# Reading a minibinder's interface with a phage methyltransferase domain

The target is a methyltransferase domain containing protein from an uncultured Caudovirales phage.

Target sequence: MKHFYEEIEGWFQFSKPYLEAVASARDGAVFVELGCWKGRSASFMGVEIVNSGKAIEFNCVDHWKGSDDVHLADPEIKNVAKIFRANMKRIDGLNLVIHRSESPAAAEKFADASCDFVWIDAGHDYASVLADINAWLPKVKPGGVIGGDDYPMDGVGQAVREVFPKPEIGTERGWSWWRVRKV

Its binding site combines loops, helical residues and a strand, offering aromatic, aliphatic and charged side chains to a helical minibinder of 64 residues.

Starting binder: MRDFTRSEFKTRAIKLMMEKDESLDFAQSDALLDTPDAESKIDSMMSAGPTADDIIEIVDFVLS

A model of the two together, with the target as the first chain:
């Protein structure tokens, strides 16, 4: 199917990690996105999954109440969850699981070492990013990937460097993402 | 968040600029904030305790 993520208002500057996650996945893979908002990045992943023909379970986690002051000022704030669901419903055949939850709390629903790919894109502050890393790193399989967006934000970079001495850093439009392959 | 450092404030503004204008990259967005008029507005906002509305305001100013 054709991509439509560009029609969705929001942020998505980490296409390479998403493309590589789908390319390396096997049937039965479990993917998790933390922080989805209106579904711009989630729709990109969803279309890539269905176009791959692979049986991938895609888990989307957001509380849809806003993660920062800019989200809280969005005039669509009361409808963001409905907007997300409408956008994702356009992707026929996607194995989508929606978790309306705080991102660290949602990790409790996953067995240790059960996730192939976890992407952290919820809160931008140090405490939020560190809580997500601590909650989700045990859920990643050996050989699986944990990563996230917003590396240029001081709190994100600090939390990541505190846990991971050598994260891979990449850029899209000059905005940096990070990832680590779990050994 | 009411305790934005100048760095955090500008980084948040850059992200919002890039969201609003798909033709901008990080370096171009940063350059728009480094103009004397933009820096003067940011100085005033930092002194007064910057808010999320100030991020929206500076973005609207530099993209106008």
């Amino acid at each position: 199917m054709k991509h439509f993520y560009e029609e969705i208002e929001g942020w998505f500057q980490f296409s390479k990690p998403y493309l590589e996650a789908v390319a390396s996945a096997r049937d039965g893979a479990v993917f998790v996105e933390l922080g989805c908002w209106k579904g711009r990045s989630a729709s990109f992943m969803g279309v890539e999954i269905v176009n791959s023909g692979k049986a991938i379970e895609f888990n989307c986690v957001d509380h849809w109440k806003g993660s920062d002051d800019v989200h809280l000022a969005d005039p669509e704030i009361k409808n963001v969850a409905k907007i997300f669901r409408a956008n994702m419903k356009r992707i026929d055949g996607l194995n989508l699981v929606i978790h309306r939850s705080e991102s660290p709390a949602a990790a409790e629903k996953f067995a240790d070492a059960s996730c192939d790919f976890v992407w952290i894109d919820a809160g931008h502050d140090y405490a939020s990013v560190l809580a997500d890393i601590n909650a989700w790193l045990p859920k990643v399989k050996p050989g699986g990937v944990i990563g996230g967006d917003d590396y240029p934000m001081d709190g994100v970079g600090q939390a990541v460097r505190e846990v991971f001495p050598k994260p891979e850093i990449g850029t899209e439009r000059g905005w940096s993402w990070w990832r680590v392959r779990k050994v | 968040m009411r305790d934005f450092t100048r760095s955090e404030f500008k980084t948040r503004a850059i992200k919002l600029m890039m969201e609003k204008d798909e033709s901008l990259d990080f370096a171009q967005s940063d350059a728009l904030l480094d103009t004397p008029d933009a820096e003067s507005k940011i100085d005033s906002m930092m002194s007064a305790g910057p808010t999320a509305d100030d991020i929206i305001e500076i973005v609207d100013f530099v993209l106008s």

Structures and binding changes alike come from a computed assessment of each variant's interface, not from measurement. Each round alters the parent sequence, meaning the best binder so far.

## Helix 1 and the turn into helix 2

What does Arg12→Gln/Glu22→Arg/Asp25→Asn/Phe26→Leu do, across helix 1, the following loop and helix 2? It is predicted to weaken binding sharply. In the parent sequence, Arg12 grazes the target, Glu22 forms a salt bridge with target Arg40, Asp25 rests on target Arg173, and Phe26 lies against target Gly174 and Trp175. The variant cannot be placed reliably, and no single substitution can be blamed.

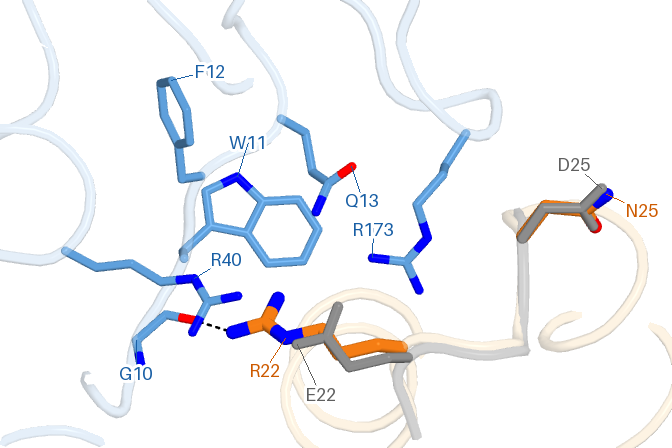
Glu22→Arg and Asp25→Asn near target Trp11, Arg40 and Arg173, with old side chains gray, new ones orange and target residues blue. Throughout, dashed lines are the polar contacts of just the one model drawn; the text counts only contacts that most of the models share.

How does Thr11→Ile/Arg12→Gln/Glu22→Asp/Phe26→Tyr fare in the same region? It is computed to be highly unfavorable. Thr11 originally nestles against target Pro152, Met153 and Trp175. Isoleucine adds bulk there, while aspartate shortens the reach toward target Arg40. Either could matter, but no dependable pose emerges to show it.

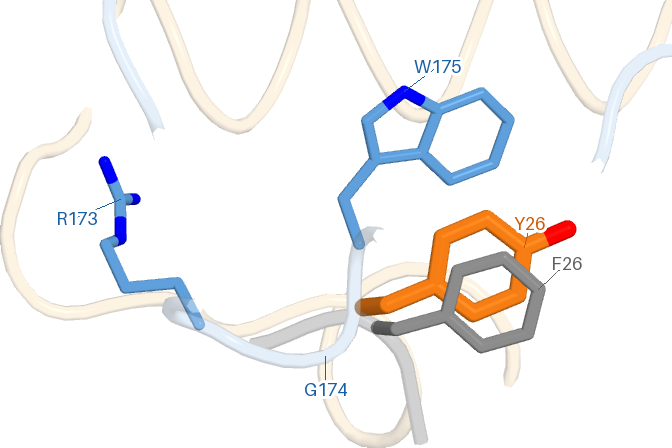
Phe26→Tyr beside target Arg173, Gly174 and Trp175.

What follows from Met18→Glu alone, in helix 1? It is predicted to be severely damaging. Met18 fits among target Trp11, Arg173 and Trp175, and its backbone hydrogen-bonds to that arginine. With glutamate, the binder has no convincing placement. The likely cost is putting a charge where a flexible, nonpolar chain covered the tryptophans.

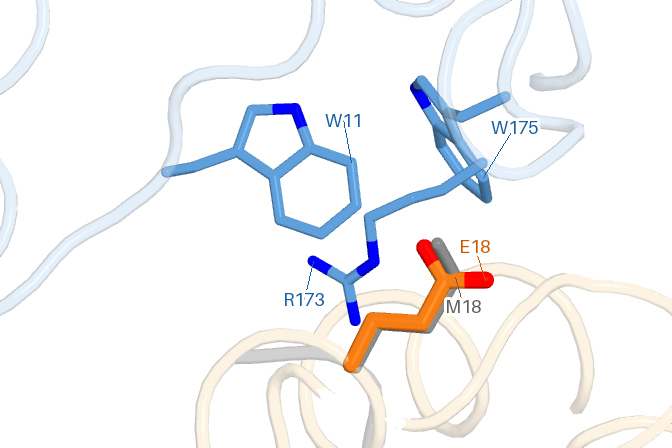
Met18→Glu, overlaid on the earlier pose, with target Trp11, Arg173 and Trp175.

And Phe26→Tyr by itself, in helix 2? The modelled interface improves, and this variant becomes the parent sequence. Like phenylalanine, tyrosine makes a backbone-to-backbone hydrogen bond with target Arg173 and lies against target Gly174 and Trp175. These unchanged contacts do not explain the gain. The same substitution appeared in the second round, so a poor combination can conceal a useful member.

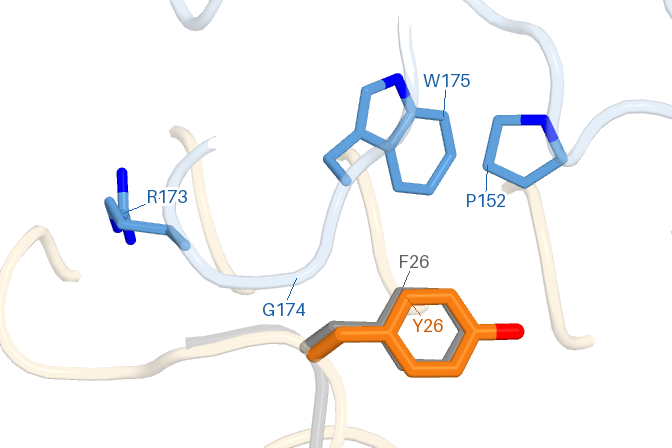
Phe26→Tyr with target Pro152, Arg173, Gly174 and Trp175.

## The binder's loop and helix 4

What is the effect of Arg12→Pro/Asp21→Gly/Glu22→Pro/Ile56→Tyr? It is predicted to destabilize the complex greatly. Arg12 had leaned on target Met153, the Asp21 backbone had bonded to target Arg173, Glu22 had paired with target Arg40, and Ile56 in helix 4 had brushed target Ala73. No reliable pose remains. Proline inside helix 1 and altered loop flexibility could both distort the binding face.

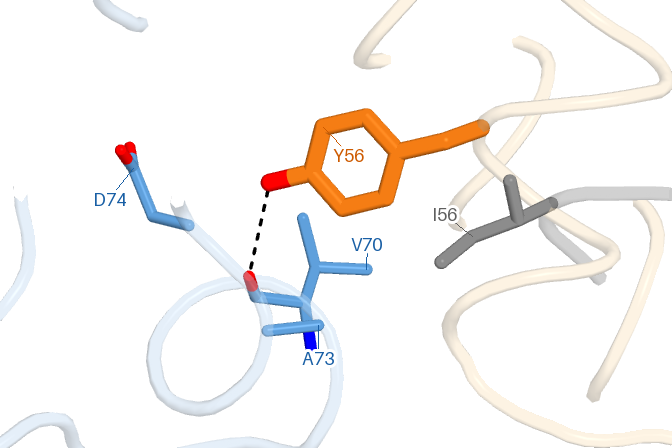
Ile56→Tyr near target Val70, Ala73 and Asp74.

Does Leu24→Val, in the loop, make a difference? It is predicted to be tolerated, with essentially no change, and the parent sequence stays. Both residues hydrogen-bond to target Arg173 through their backbone, which probably explains why a shorter side chain serves equally well.

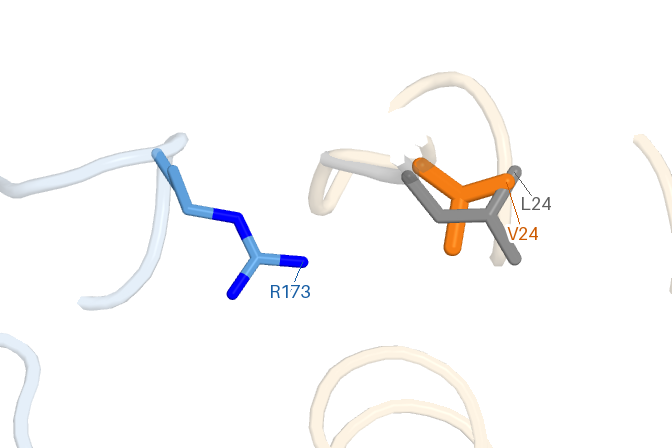
Leu24→Val beside target Arg173.

What about Asp54→Thr in helix 4? It is computed to be neutral and is not kept. Neither side chain has a lasting contact with the target. Elsewhere, binder Glu8 comes to rest on target Met153, without evident benefit.

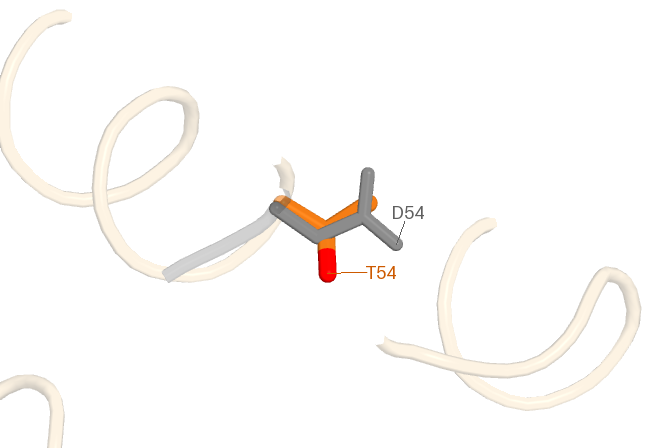
Asp54→Thr, with no target residue close enough to be drawn.

What happens when Glu22→Arg reverses a charge in the loop? Predicted binding is about the same, so glutamate stays. Glutamate pairs with target Arg40 but sits near the like-charged target Glu6. Arginine instead hydrogen-bonds to the backbone of target Gly10 and, through its own backbone, to target Arg173, while bringing positive charge near both target arginines. Gains and losses may cancel, and the salt bridge appears dispensable.

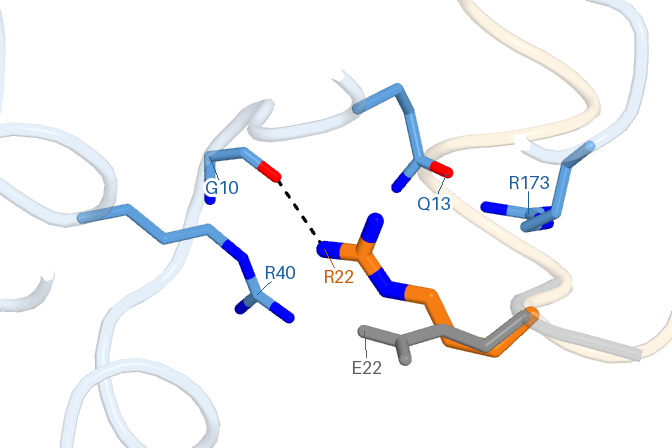
Glu22→Arg among target Gly10, Gln13, Arg40 and Arg173.

How does helix 4 respond to Ala52→Leu? The substitution is predicted to be very damaging. Alanine sits against target Asp69, whereas the leucine variant finds no trustworthy pose. A branched, nonpolar group may be too large for this close approach to an acidic residue.

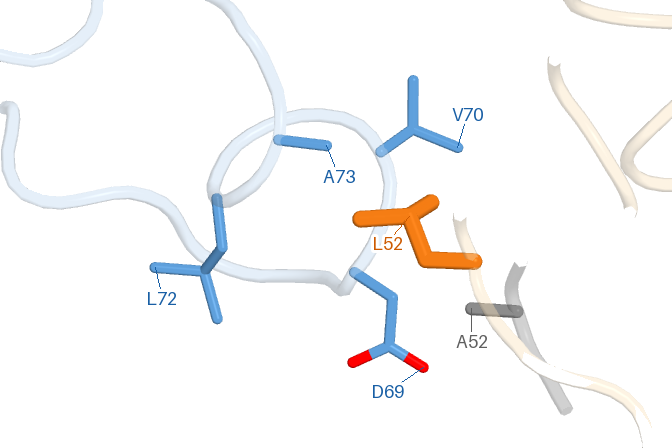
Ala52→Leu near target Asp69, Val70, Leu72 and Ala73.

## Around the target's tryptophans

What comes of Lys15→Leu, in helix 1? It is predicted to weaken binding greatly. Lysine does two jobs: its hydrocarbon stem lies against target Trp11 and Trp175, and its charged tip forms a salt bridge with target Asp150. Leucine is nonpolar but has neither that reach nor that charge, a plausible reason why the variant cannot be docked with confidence.

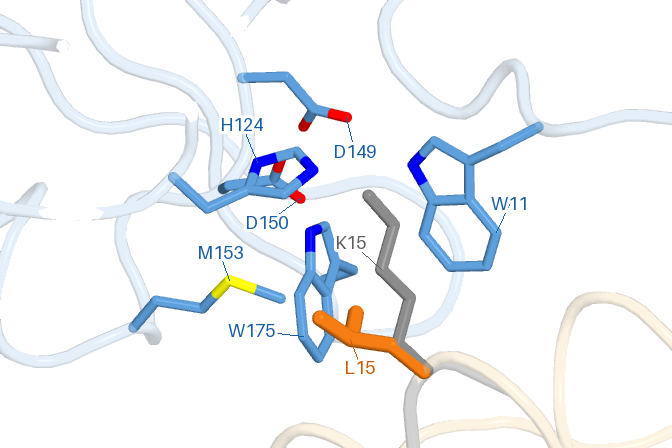
Lys15→Leu, overlaid on the earlier pose, near target Trp11, Asp150 and Trp175.

How does Glu8→Tyr/Lys15→Tyr/Leu16→Val/Asp25→Ser compare? It is computed to be strongly unfavorable. In the parent sequence, Glu8 hydrogen-bonds to the backbone of target Asp154 despite their like charges, Leu16 skims target Val70, and Asp25 touches target Arg173. The variant has no credible pose. Losing the Lys15 charge is a reasonable suspect, though it is not isolated here.

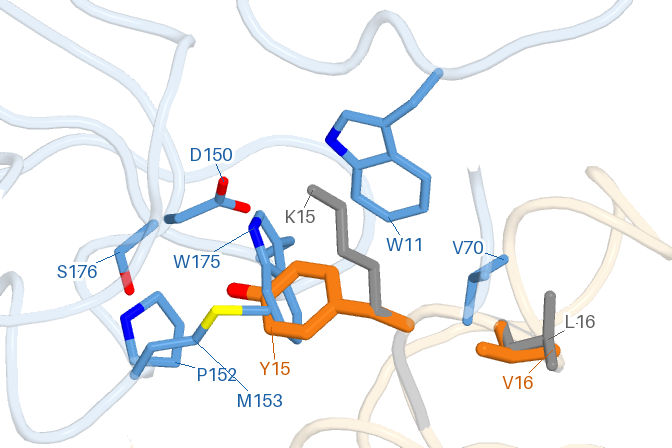
Lys15→Tyr and Leu16→Val, overlaid on the earlier pose, near target Trp11, Val70, Asp150 and Trp175.

What does a different ring, Tyr26→His, do in helix 2? The modelled interface deteriorates sharply. Histidine retains the backbone bond to target Arg173 and the contact with target Gly174 and Trp175, so the contacts offer no explanation. Its smaller, more polar ring may cover this surface less well than either tyrosine or phenylalanine.

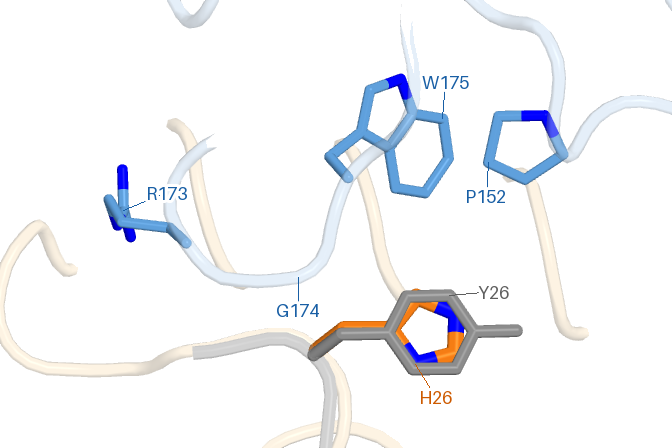
Tyr26→His with target Pro152, Arg173, Gly174 and Trp175.

Where does Lys15→Leu/Glu19→Met/Glu22→Arg/Tyr26→Phe lead? It is predicted to destabilize the complex severely, leaving no reliable pose. The set removes the lysine that pairs with target Asp150 and undoes the earlier tyrosine gain. Because Lys15→Leu alone has a similar effect, little can be learned about replacing Glu19, which lies against target Gly10 and Trp11.

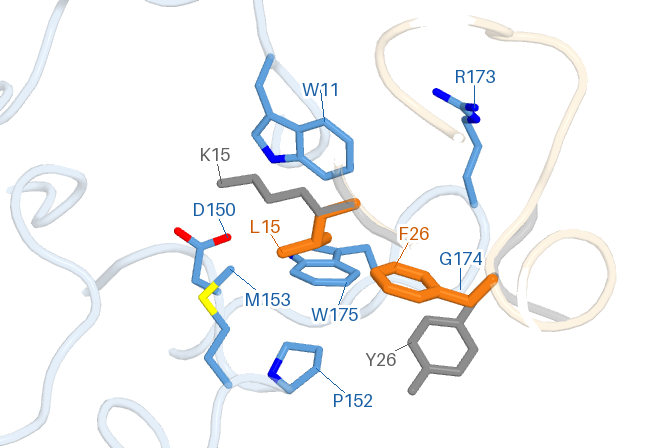
Lys15→Leu and Tyr26→Phe, overlaid on the earlier pose, near target Trp11, Asp150, Arg173 and Trp175.

## Around target Asp69 and Val70

How does Ala52→Arg fare in helix 4? It is computed to be unfavorable. Arginine keeps the contact with target Asp69 and adds a salt bridge to it, yet falls short of alanine. Together with the larger loss for leucine, this suggests that bulk is costly here and that a complementary charge offsets it only partly.

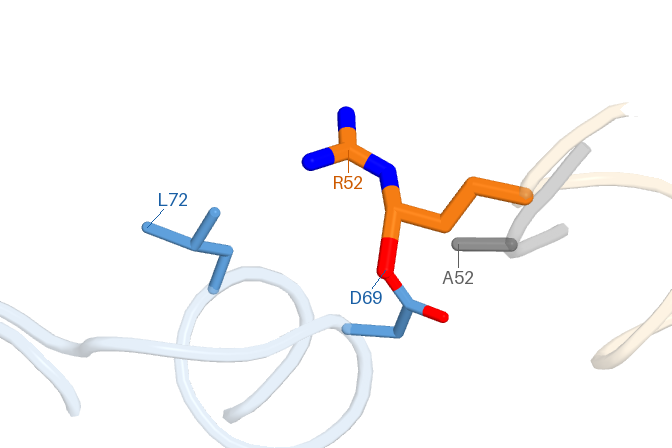
Ala52→Arg beside target Asp69 and Leu72.

What results from Asp3→Tyr/Glu19→Arg/Asp21→Asn/Glu22→Asp? It is predicted to weaken binding. Position 3 stays clear of the target, and Asn21 preserves the backbone bond to target Arg173. Arg19 still meets target Trp11 but trades target Gly10 for Val70. Asp22 loses the bridge to target Arg40 and only grazes target Arg173. The cost cannot be assigned to any one change.

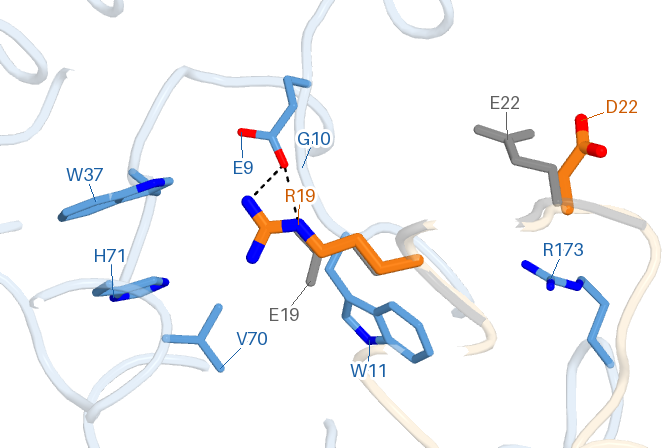
Glu19→Arg and Glu22→Asp near target Gly10, Trp11, Val70 and Arg173.

What of Thr11→Ile/Arg12→Lys/Asp25→Lys/Ala52→Arg? It is predicted to be heavily damaging, and no pose is dependable. Positions 11 and 12 both bordered target Met153, and Lys25 puts positive charge where aspartate touched target Arg173. Since Ala52→Arg alone costs less, the other substitutions probably add to the loss.

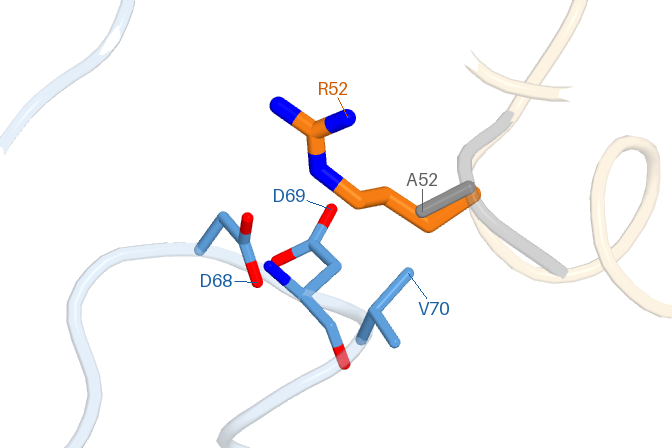
Ala52→Arg, overlaid on the earlier pose, near target Asp68, Asp69 and Val70.

What does Met1→Gln/Phe4→Tyr/Glu19→Met/Asp37→Lys bring? It is predicted to be advantageous and becomes the parent sequence. In the N-terminal loop, previously without steady target contacts, Tyr4 hydrogen-bonds to target Asp69 and Gln1 lightly touches it. Met19 keeps target Gly10 and Trp11 and also reaches Val70, a largely nonpolar patch that should suit methionine. Lys37, in helix 3, makes no lasting contact. Tyr4 and Met19 are plausible contributors, but neither is tested alone.

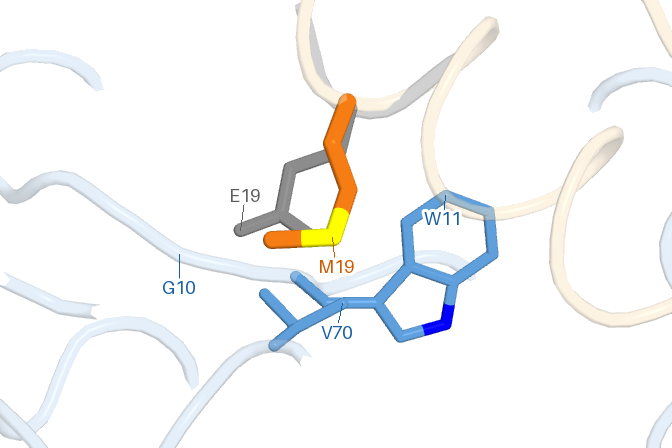
Glu19→Met with target Gly10, Trp11 and Val70.

How does Glu8→Lys/Lys15→Tyr/Glu22→Arg/Ala52→Leu perform? It is predicted to weaken binding drastically and is set aside. Glu8 had only a glancing contact with target Asp154, and Glu22→Arg was neutral earlier. The likelier causes of the unresolved pose are losing the lysine at target Asp150 and crowding target Asp69 with leucine.

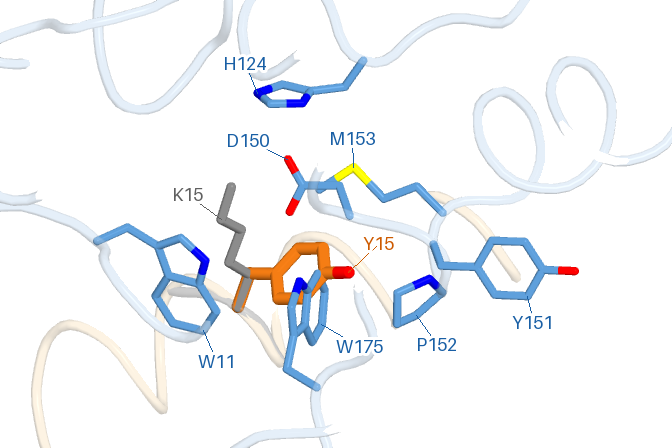
Lys15→Tyr, overlaid on the earlier pose, near target Trp11, Asp150 and Trp175.

## What this target wants from a binder

The best design carries Met1→Gln/Phe4→Tyr/Glu19→Met/Phe26→Tyr/Asp37→Lys. Its modelled interface is confidently placed and far better than that of the starting binder.

Final binder: QRDYTRSEFKTRAIKLMMMKDESLDYAQSDALLDTPKAESKIDSMMSAGPTADDIIEIVDFVLS

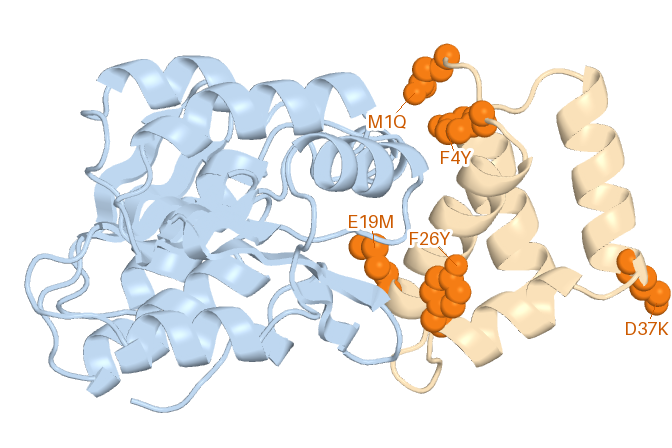
The final complex, with the target pale blue, the binder pale orange and side chains that differ from the start as orange spheres.

The predictions favor a helix 1 that covers target Trp11 and Trp175, with nonpolar Met18 against both and long, positive Lys15 reaching target Asp150. Binder Thr11 and Ile14 also meet target Trp175, and binder Ser7 hydrogen-bonds to target Asp154, though none is tested alone.

Binder positions 18, 21, 24 and 26 hold target Arg173 through backbone hydrogen bonds. Position 26 does best with tyrosine, ahead of phenylalanine, while position 24 accepts valine and position 22 accepts either charge. Near target Asp69 and Val70, the predictions favor a small Ala52 and, as part of a group, a hydrogen-bonding Tyr4 and a nonpolar Met19.

They argue against removing the charge at binder position 15, introducing an acid at 18, using histidine at 26, or enlarging 52, even to gain a salt bridge.